Researcher: Which surface does this antibody Fv cover on its target, a bacterial RelE-family toxin?

Target: MIQSFGDRETERLSAREPVPSLDPRIARVALRKLRQIDAACRLEDLRIPPGNRLELLRVDRAGQYSIRINDQWRICFKWGDAGPEGVEIVDYH

Starting design: VH: QVQLQESGPGLVKPSQTLSLTCSFSGFSLDDDDLVYGWIRQPSGKGLEWLAYIDVEGESLYNPSLKSRLTISKDTSKNQVSLKITSVTAADTAVYFCARLEKTHFKYWGQGTLVTVSS VL: DIQMTQSTSSLSASVGDRVTITCRASQRISDNLAWYQQKPGKAVKLLIYYASKLQSGVPSRFSGSGSGTDYTLTISSLQQEDFATYFCQQMLNGRFTFGQGTKLEIK

This is the structural model for those sequences.
Amino acid sequence: MIQSFGDRETERLSAREPVPSLDPRIARVALRKLRQIDAACRLEDLRIPPGNRLELLRVDRAGQYSIRINDQWRICFKWGDAGPEGVEIVDYH
Amino acid sequence: QVQLQESGPGLVKPSQTLSLTCSFSGFSLDDDDLVYGWIRQPSGKGLEWLAYIDVEGESLYNPSLKSRLTISKDTSKNQVSLKITSVTAADTAVYFCARLEKTHFKYWGQGTLVTVSS
Amino acid sequence: DIQMTQSTSSLSASVGDRVTITCRASQRISDNLAWYQQKPGKAVKLLIYYASKLQSGVPSRFSGSGSGTDYTLTISSLQQEDFATYFCQQMLNGRFTFGQGTKLEIK
């Protein structure tokens, strides 16, 4: 279960509120991926589906993980003791 | 009511390509994360995972067999297919398709026997 | 690659017996371990996932335990319909490995 969000827009989308700044197609995929993160019992759950491309991040986001929305967008989070923390949709140009 | 059914050639000659198809039905209203895979069982032996594929077309293969395997899907037909090139007698097995749920195979087909013989 | 070893390939037991089947990983795995039941002519059936979680519709006489490298499936009171082959399965880094199977036979 998601413990916290890294920004307001991700929190709003997770609550199924409109996020005008996101392309509706990106928002739909992001919401599906947020549901996967919320439902994950173990970090390894997020390796399935393989399109998530679960990755441990380095440098600027060291200690965080990400899963893929598409080639541009990812969802980043920390895997805390109680579950996912700081869950945030991020533009990866 | 998830149902999976394998279809295969029954008999394949050595060096040929083995082609398998899995047809599936029965969907959960909130199940956008369909992942399907192939597992095989040689006679009198254990199970061996081969590959899986998701709705986005992303796949992963068993590294020991990766060079000979191709998994693909046809969403319009609700089908997933597996090809194994350059088959030998070692590829004789019952082939199962299964639906992956997180880290386990929740639903399995009945299996289809493929024999590789001259 | 991680190997999953079921040291017993065949086990004889009687109806009513308590049966324990073991599975060992070649290195530590997360509790992403599942147990399956296989009968001839039938689809493989998921029994246990996450090492200890009982799949919906599976009788409560089945239980799973273990951690690290050593895992067990227990049938608390064996029934006639439980004679089958049992497999463990792990996932690590998106890759799956199965044990060789333990065939449970009537004594």
């Amino acid at each position: 279960m998601i413990q916290s969000f890294g920004d307001r827009e991700t929190e709003r989308l997770s609550a199924r509120e409109p996020v005008p700044s996101l392309d509706p197609r990106i928002a739909r995929v992001a919401l599906r991926k947020l549901r996967q993160i919320d439902a994950a019992c173990r970090l390894e759950d997020l390796r399935i589906p393989p399109g998530n491309r679960l990755e441990l991040l380095r440098v600027d986001r060291a200690g965080q993980y990400s899963i893929r929305i598409n080639d541009q967008w990812r969802i980043c989070f920390k895997w805390g003791d109680a579950g996912p923390e700081g869950v945030e949709i991020v533009d990866y140009h | 009511q998830v149902q999976l059914q394998e279809s295969g050639p029954g008999l394949v000659k050595p060096s040929q390509t083995l082609s398998l198809t899995c047809s599936f039905s029965g969907f959960s209203l909130d199940d956008d994360d369909l992942v399907y895979g192939w597992i095989r069982q040689p006679s009198g032996k254990g199970l061996e995972w081969l590959a899986y594929i998701d709705v986005e077309g992303e796949s992963l293969y068993n590294p020991s067999l990766k060079s000979r395997l191709t998994i693909s899907k046809d969403t319009s037909k609700n089908q997933v297919s597996l090809k194994i090139t350059s088959v030998t007698a070692a590829d004789t097995a019952v082939y199962f398709c299964a639906r992956l749920e997180k880290t386990h195979f929740k639903y399995w087909g009945q299996g289809t026997l493929v024999t590789v013989s001259s | 690659d991680i190997q999953m070893t079921q040291s017993t390939s065949s086990l004889s037991a009687s109806v009513g017996d308590r049966v324990t089947i073991t599975c060992r990983a070649s290195q530590r795995i997360s509790d992403n371990l599942a147990w399956y039941q296989q009968k001839p002519g039938k689809a493989v059936k998921l029994l246990i996932y996450y090492a200890s979680k009982l799949q919906s519709g599976v009788p409560s006489r089945f239980s799973g335990s273990g951690s690290g490298t050593d895992y067990t499936l227990t049938i608390s009171s064996l029934q006639q319909e439980d004679f089958a082959t049992y497999f463990c399965q792990q996932m690590l880094n998106g890759r799956f490995t199965f044990g060789q199977g333990t065939k449970l036979e009537i004594k």

Modeller: It covers a mostly helical patch, with basic Arg32 and Arg53, acidic Glu44 and Asp45, and nonpolar Ile48, Pro49 and Pro50. Heavy-chain carboxylates meet the arginines, heavy Val35 and heavy Tyr52 cover the nonpolar stretch, and the light chain faces the acids. Numbering is sequential along each chain, and residues not marked heavy or light are the target's. All structures and outcomes here are computed predictions, and real binding may differ.

Researcher: What happens with heavy Y52W and light L92V?

Modeller: The pair is predicted to be very damaging. Heavy Tyr52 lies against Ile48 and Pro50, while light Leu92 only grazes Glu44. The larger indole may not fit, but the variant has no reliable pose to inspect.

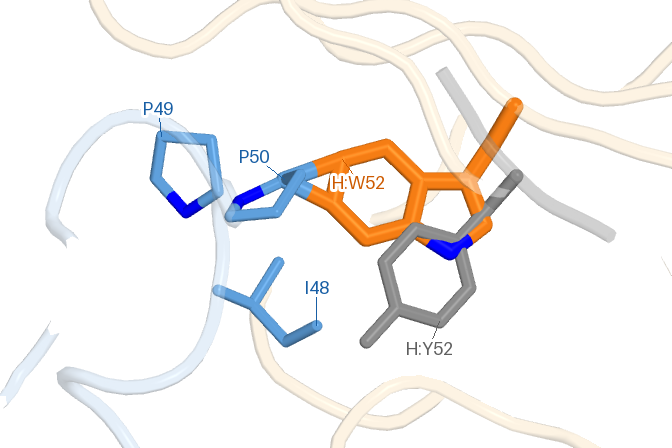
Heavy Y52W beside target Ile48, Pro49 and Pro50, with the old side chain gray, the new orange and the target blue. In every panel, a dashed line is a polar contact in that particular model; the discussion ignores those that don't recur across predictions.

Researcher: And heavy V35K with light L92D?

Modeller: These are expected to reduce affinity sharply, and the binding mode becomes uncertain. Heavy Val35 normally contacts Ile48, Pro49 and Pro50, where a lysine's charge would probably lack a partner. Light Asp92 might also repel Glu44.

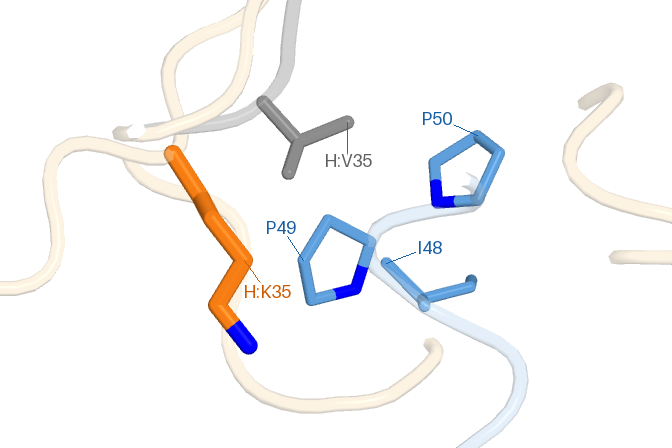
Heavy V35K beside target Ile48, Pro49 and Pro50.

Researcher: What about heavy D32K/E58R?

Modeller: It underperforms in silico. Heavy Lys32 loses most of the aspartate's contact with Arg32. Heavy Arg58 still rests on Pro50 and Gly51, but a salt bridge to Arg53 becomes an encounter between positive charges, plausibly a repulsive one.

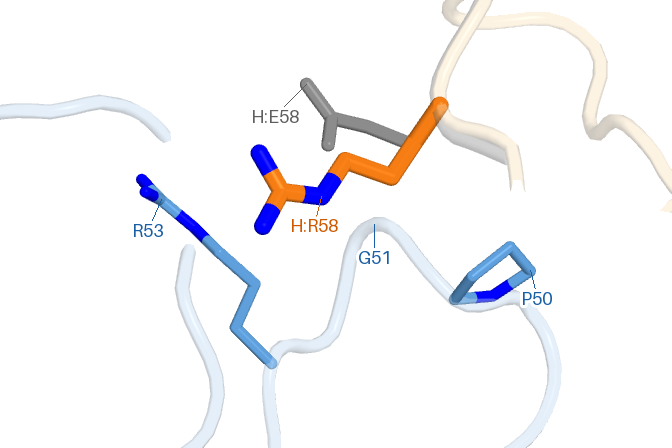
Heavy E58R with target Pro50, Gly51 and Arg53.

Researcher: How does heavy L100P with light L92M fare?

Modeller: It is predicted to be advantageous and becomes the working design. Heavy Pro100 largely gives up leucine's contact with Ile48, but light Met92 settles against Glu44, as do heavy Thr103 and light Asn32. Closer packing there may outweigh the loss, though neither mutation can be credited alone.

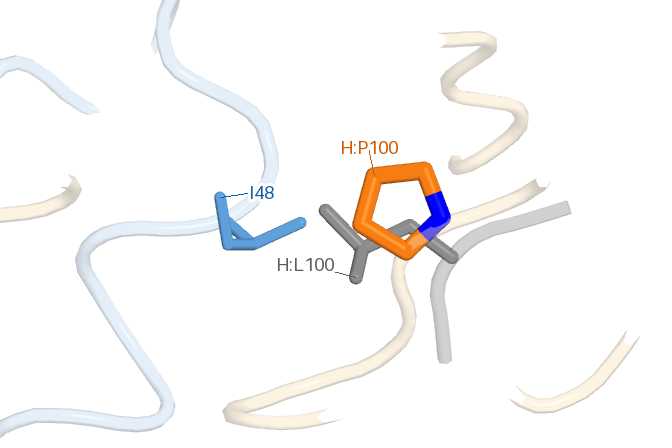
Heavy L100P near target Ile48.

Researcher: From there, heavy P100L/K102R?

Modeller: Expected affinity is reduced. Heavy Leu100 regains Ile48, and the light Ser30 backbone bonds to Arg42. Heavy Arg102 touches Ala39 and Asp45 but lacks lysine's hydrogen bond to the Ala39 backbone. Losing either that bond or the proline could be responsible.

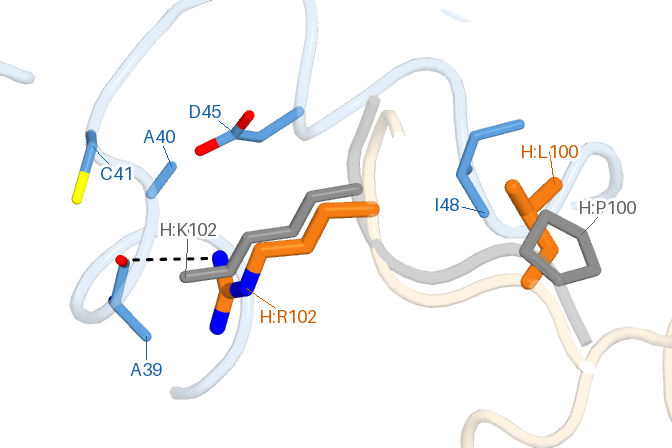
Heavy P100L/K102R with target Ala39, Asp45 and Ile48.

Researcher: What does heavy Y36L/E101Y do?

Modeller: It outperforms the working design in silico and is carried forward. Neither position holds a lasting target contact, before or after. Light Asn93 gains a hydrogen bond to Arg47, so the loops may shift, but direct contacts at the mutated sites explain nothing.

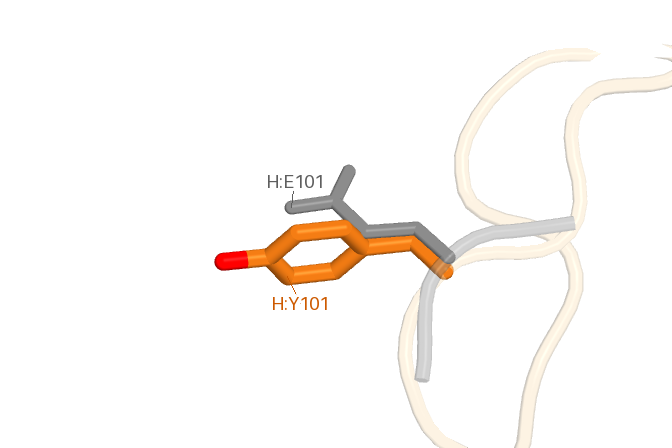
Heavy E101Y, with no target residue close enough to draw.

Researcher: And light M92Q/N93W?

Modeller: That is predicted to be damaging. Light Gln92 and light Asn32 come away from Glu44. Light Trp93 leans on Arg47 but loses the hydrogen bonds to Arg47 and Glu44. New contact between light Phe96 and Ile48 apparently cannot compensate.

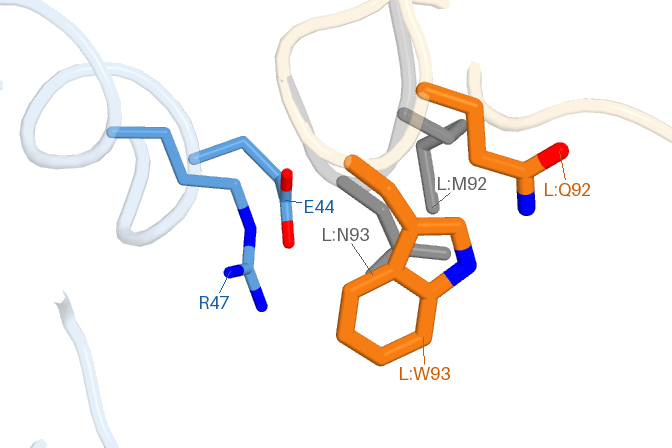
Light M92Q/N93W beside target Glu44 and Arg47.

Researcher: Take heavy D32N/V35T with light N32D/G94L.

Modeller: It underperforms badly in silico, with no dependable placement. Heavy Asn32 lacks the charge for the salt bridge that aspartate now makes with Arg32, and heavy Thr35 brings a hydroxyl to the nonpolar stretch. Light Asp32 could repel Glu44, and light Leu94 could crowd it.

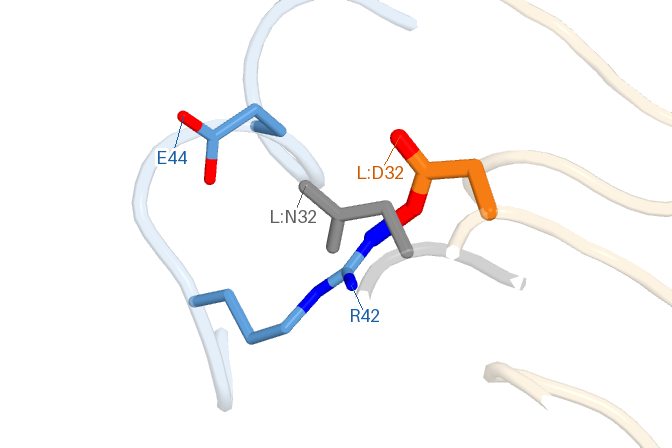
Light N32D near target Arg42 and Glu44.

Researcher: What of heavy D54G/K102R with light M92E/G94A?

Modeller: A large reduction in affinity is expected, and the new contacts are unresolved. Heavy Asp54 ordinarily rests on Pro49 and Pro50 and bonds to the Gly51 backbone; glycine removes that side chain. Light Glu92 may also oppose the charge of Glu44.

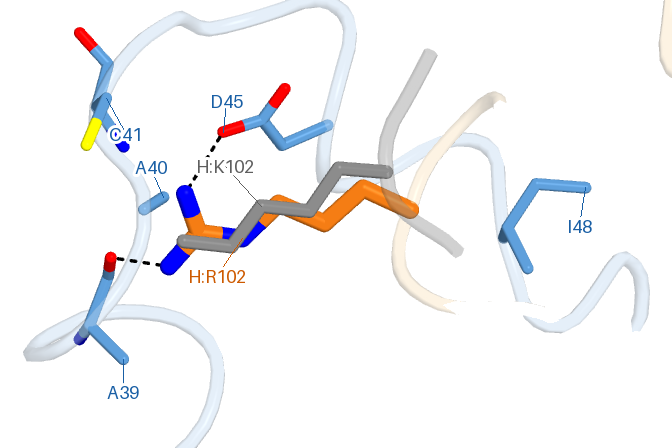
Heavy K102R with target Ala39, Cys41 and Asp45.

Researcher: Heavy D32E with light D31G?

Modeller: This is predicted to be tolerated, scarcely changing anything overall, so the working design stays. The longer heavy Glu32 bridges to Arg28 as well as Arg32. Light Gly31 brushes Arg42 and light Asn32 bonds to it, but the light chain loses some contact with Glu44 and Arg47, perhaps cancelling the gains.

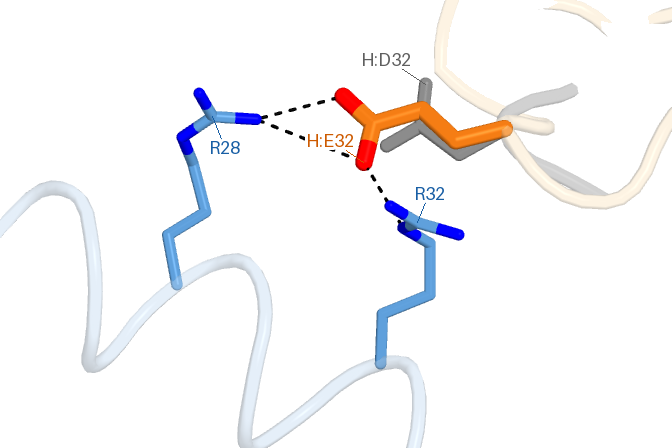
Heavy D32E beside target Arg28 and Arg32.

Researcher: How about heavy D32P/K102Q/T103I with light N32Y?

Modeller: Predicted to be severely damaging. Heavy Pro32 forfeits the Arg32 salt bridge, heavy Gln102 loses the Ala39 bond, and heavy Ile103 and light Met92 leave Glu44. Light Tyr32 lies against Arg42 and Glu44, but such packing seems a poor substitute for the polar interactions.

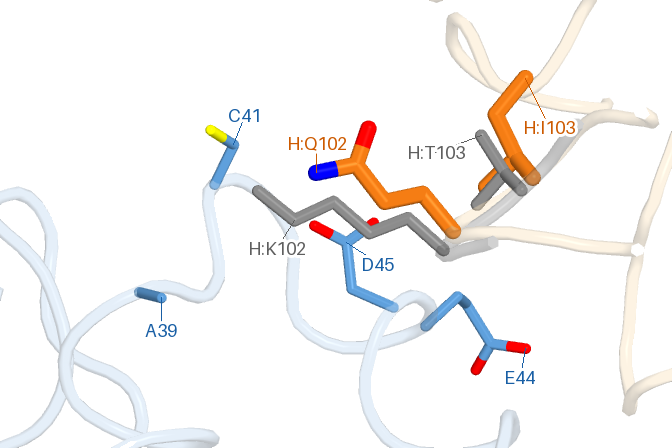
Heavy K102Q/T103I with target Ala39, Glu44 and Asp45.

Researcher: And heavy E58Q with light G94R?

Modeller: In silico, it underperforms by a wide margin. Heavy Gln58 holds Arg53 by a hydrogen bond instead of a salt bridge, while light Arg94 presses against the like-charged Arg47. Heavy Asp32 also loses Arg32 and heavy Val35 loses Pro50, suggesting a broader shift.

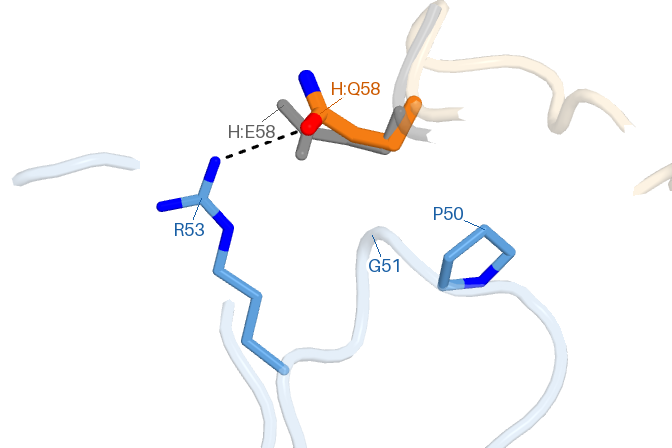
Heavy E58Q near target Pro50, Gly51 and Arg53.

Researcher: What about heavy D32E/L60Q/H104R with light K53S?

Modeller: It is expected to enhance affinity and becomes the working design. Heavy Glu32 again reaches Arg28 and Arg32, this time with the packing on Glu44 intact. Heavy Gln60 just skims Pro50, while heavy Arg104 and light Ser53, like their predecessors, make no stable contact. The added salt bridge may help, but its effect is not isolated.

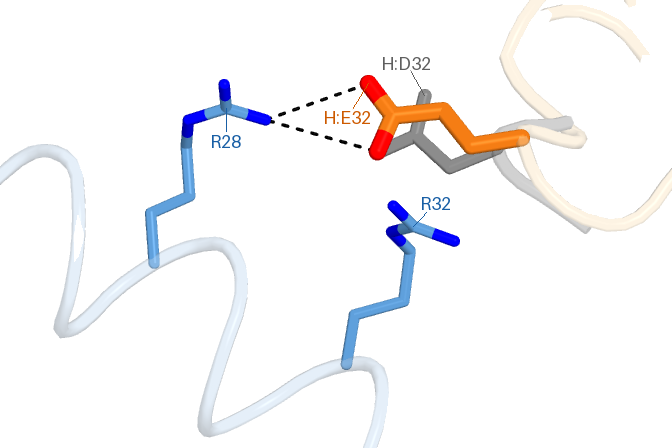
Heavy D32E with target Arg28 and Arg32.

Researcher: Consider heavy K102Y/T103N with light M92Y/G94N.

Modeller: This should greatly reduce predicted affinity, and no trustworthy pose emerges. It replaces heavy Lys102, which bonds to Ala39, along with heavy Thr103 and light Met92, which flank Glu44. The aromatic rings may be too bulky there.

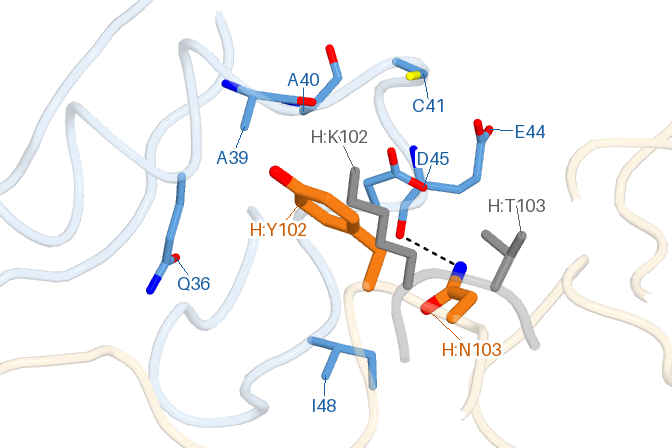
Heavy K102Y/T103N among target Ala39, Glu44 and Asp45.

Researcher: Heavy S59I with light S30G/N93Q/G94V?

Modeller: The variant strongly underperforms in silico. Heavy position 59 stays peripheral, and light Gly30 drops a faint Arg42 contact. Light Val94 takes over the backbone bond to Glu44 from light position 93 and touches Arg47 and Ile48. Despite new salt bridges elsewhere, light Asn32 and light Met91 lose Glu44, and light Tyr50 stops packing against Asp45, possibly displaced by the valine.

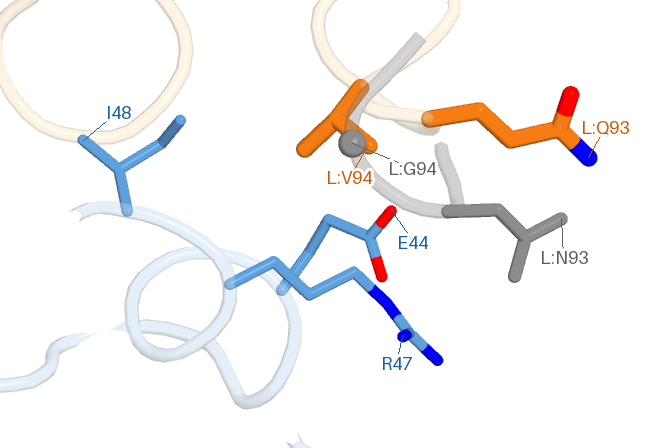
Light N93Q/G94V beside target Glu44, Arg47 and Ile48.

Researcher: And heavy Y52N/D54E with light N32S/G94E?

Modeller: It is predicted to be highly damaging, leaving the complex poorly defined. Heavy Asn52 removes the ring covering Ile48 and Pro50, heavy Glu54 may be too long for the Gly51 bond, and light Glu94 would put another acid near Glu44, which light Ser32 might no longer reach.

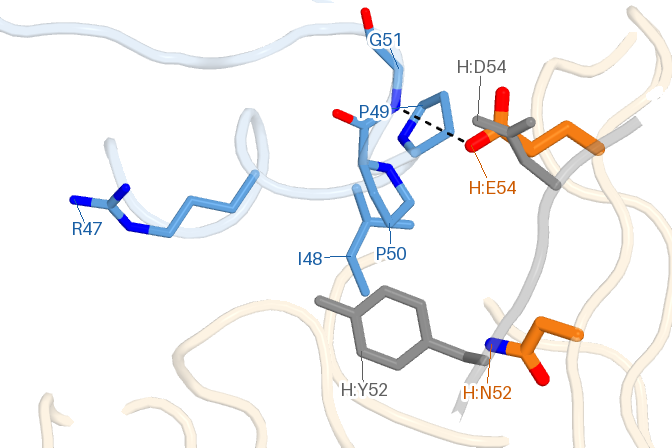
Heavy Y52N/D54E with target Ile48, Pro49, Pro50 and Gly51.

Researcher: Which design comes out best?

Modeller: The one carrying heavy D32E/Y36L/L60Q/L100P/E101Y/H104R and light K53S/L92M. It far outperforms the start in silico, with a confidently predicted interface.

Its sequence: VH: QVQLQESGPGLVKPSQTLSLTCSFSGFSLDDEDLVLGWIRQPSGKGLEWLAYIDVEGESQYNPSLKSRLTISKDTSKNQVSLKITSVTAADTAVYFCARPYKTRFKYWGQGTLVTVSS VL: DIQMTQSTSSLSASVGDRVTITCRASQRISDNLAWYQQKPGKAVKLLIYYASSLQSGVPSRFSGSGSGTDYTLTISSLQQEDFATYFCQQMMNGRFTFGQGTKLEIK

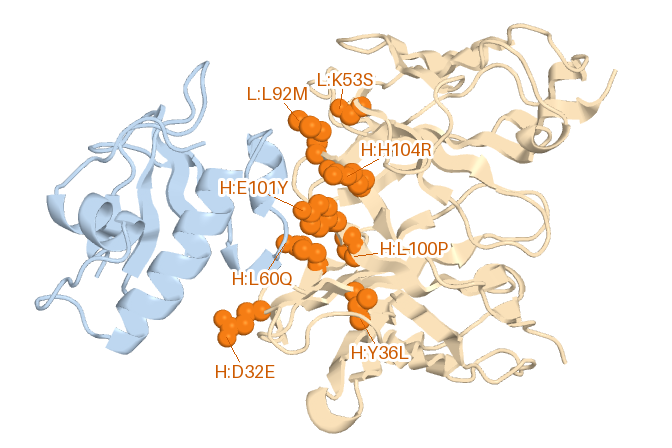
The final complex, with the target pale blue, the binder pale orange and side chains that differ from the start as orange spheres.

Researcher: So what does this target want from a binder?

Modeller: The predictions favor carboxylates facing its arginines: heavy Glu32 spanning Arg28 and Arg32, heavy Asp33 and heavy Glu56 at Arg32, and heavy Glu58 at Arg53. Over Ile48 to Pro50, they favor the compact nonpolar heavy Val35 and aromatic heavy Tyr52, with the short heavy Asp54 bonding to the Gly51 backbone.

On the acidic side, they favor heavy Lys102 reaching Ala39 and Asp45, light Tyr50 bonding to Asp45, and a snug enclosure of Glu44 by heavy Thr103 and light-chain Asn32, Met91, Met92 and Asn93.

They disfavor neutralizing or reversing the heavy-chain acids, putting polar groups at heavy position 35, and adding acids beside Glu44. Every variant replacing heavy Lys102 or light Gly94 underperforms too, the glycine perhaps because its loop needs room or flexibility. Since these mutations always come in combination, each individual preference remains an inference.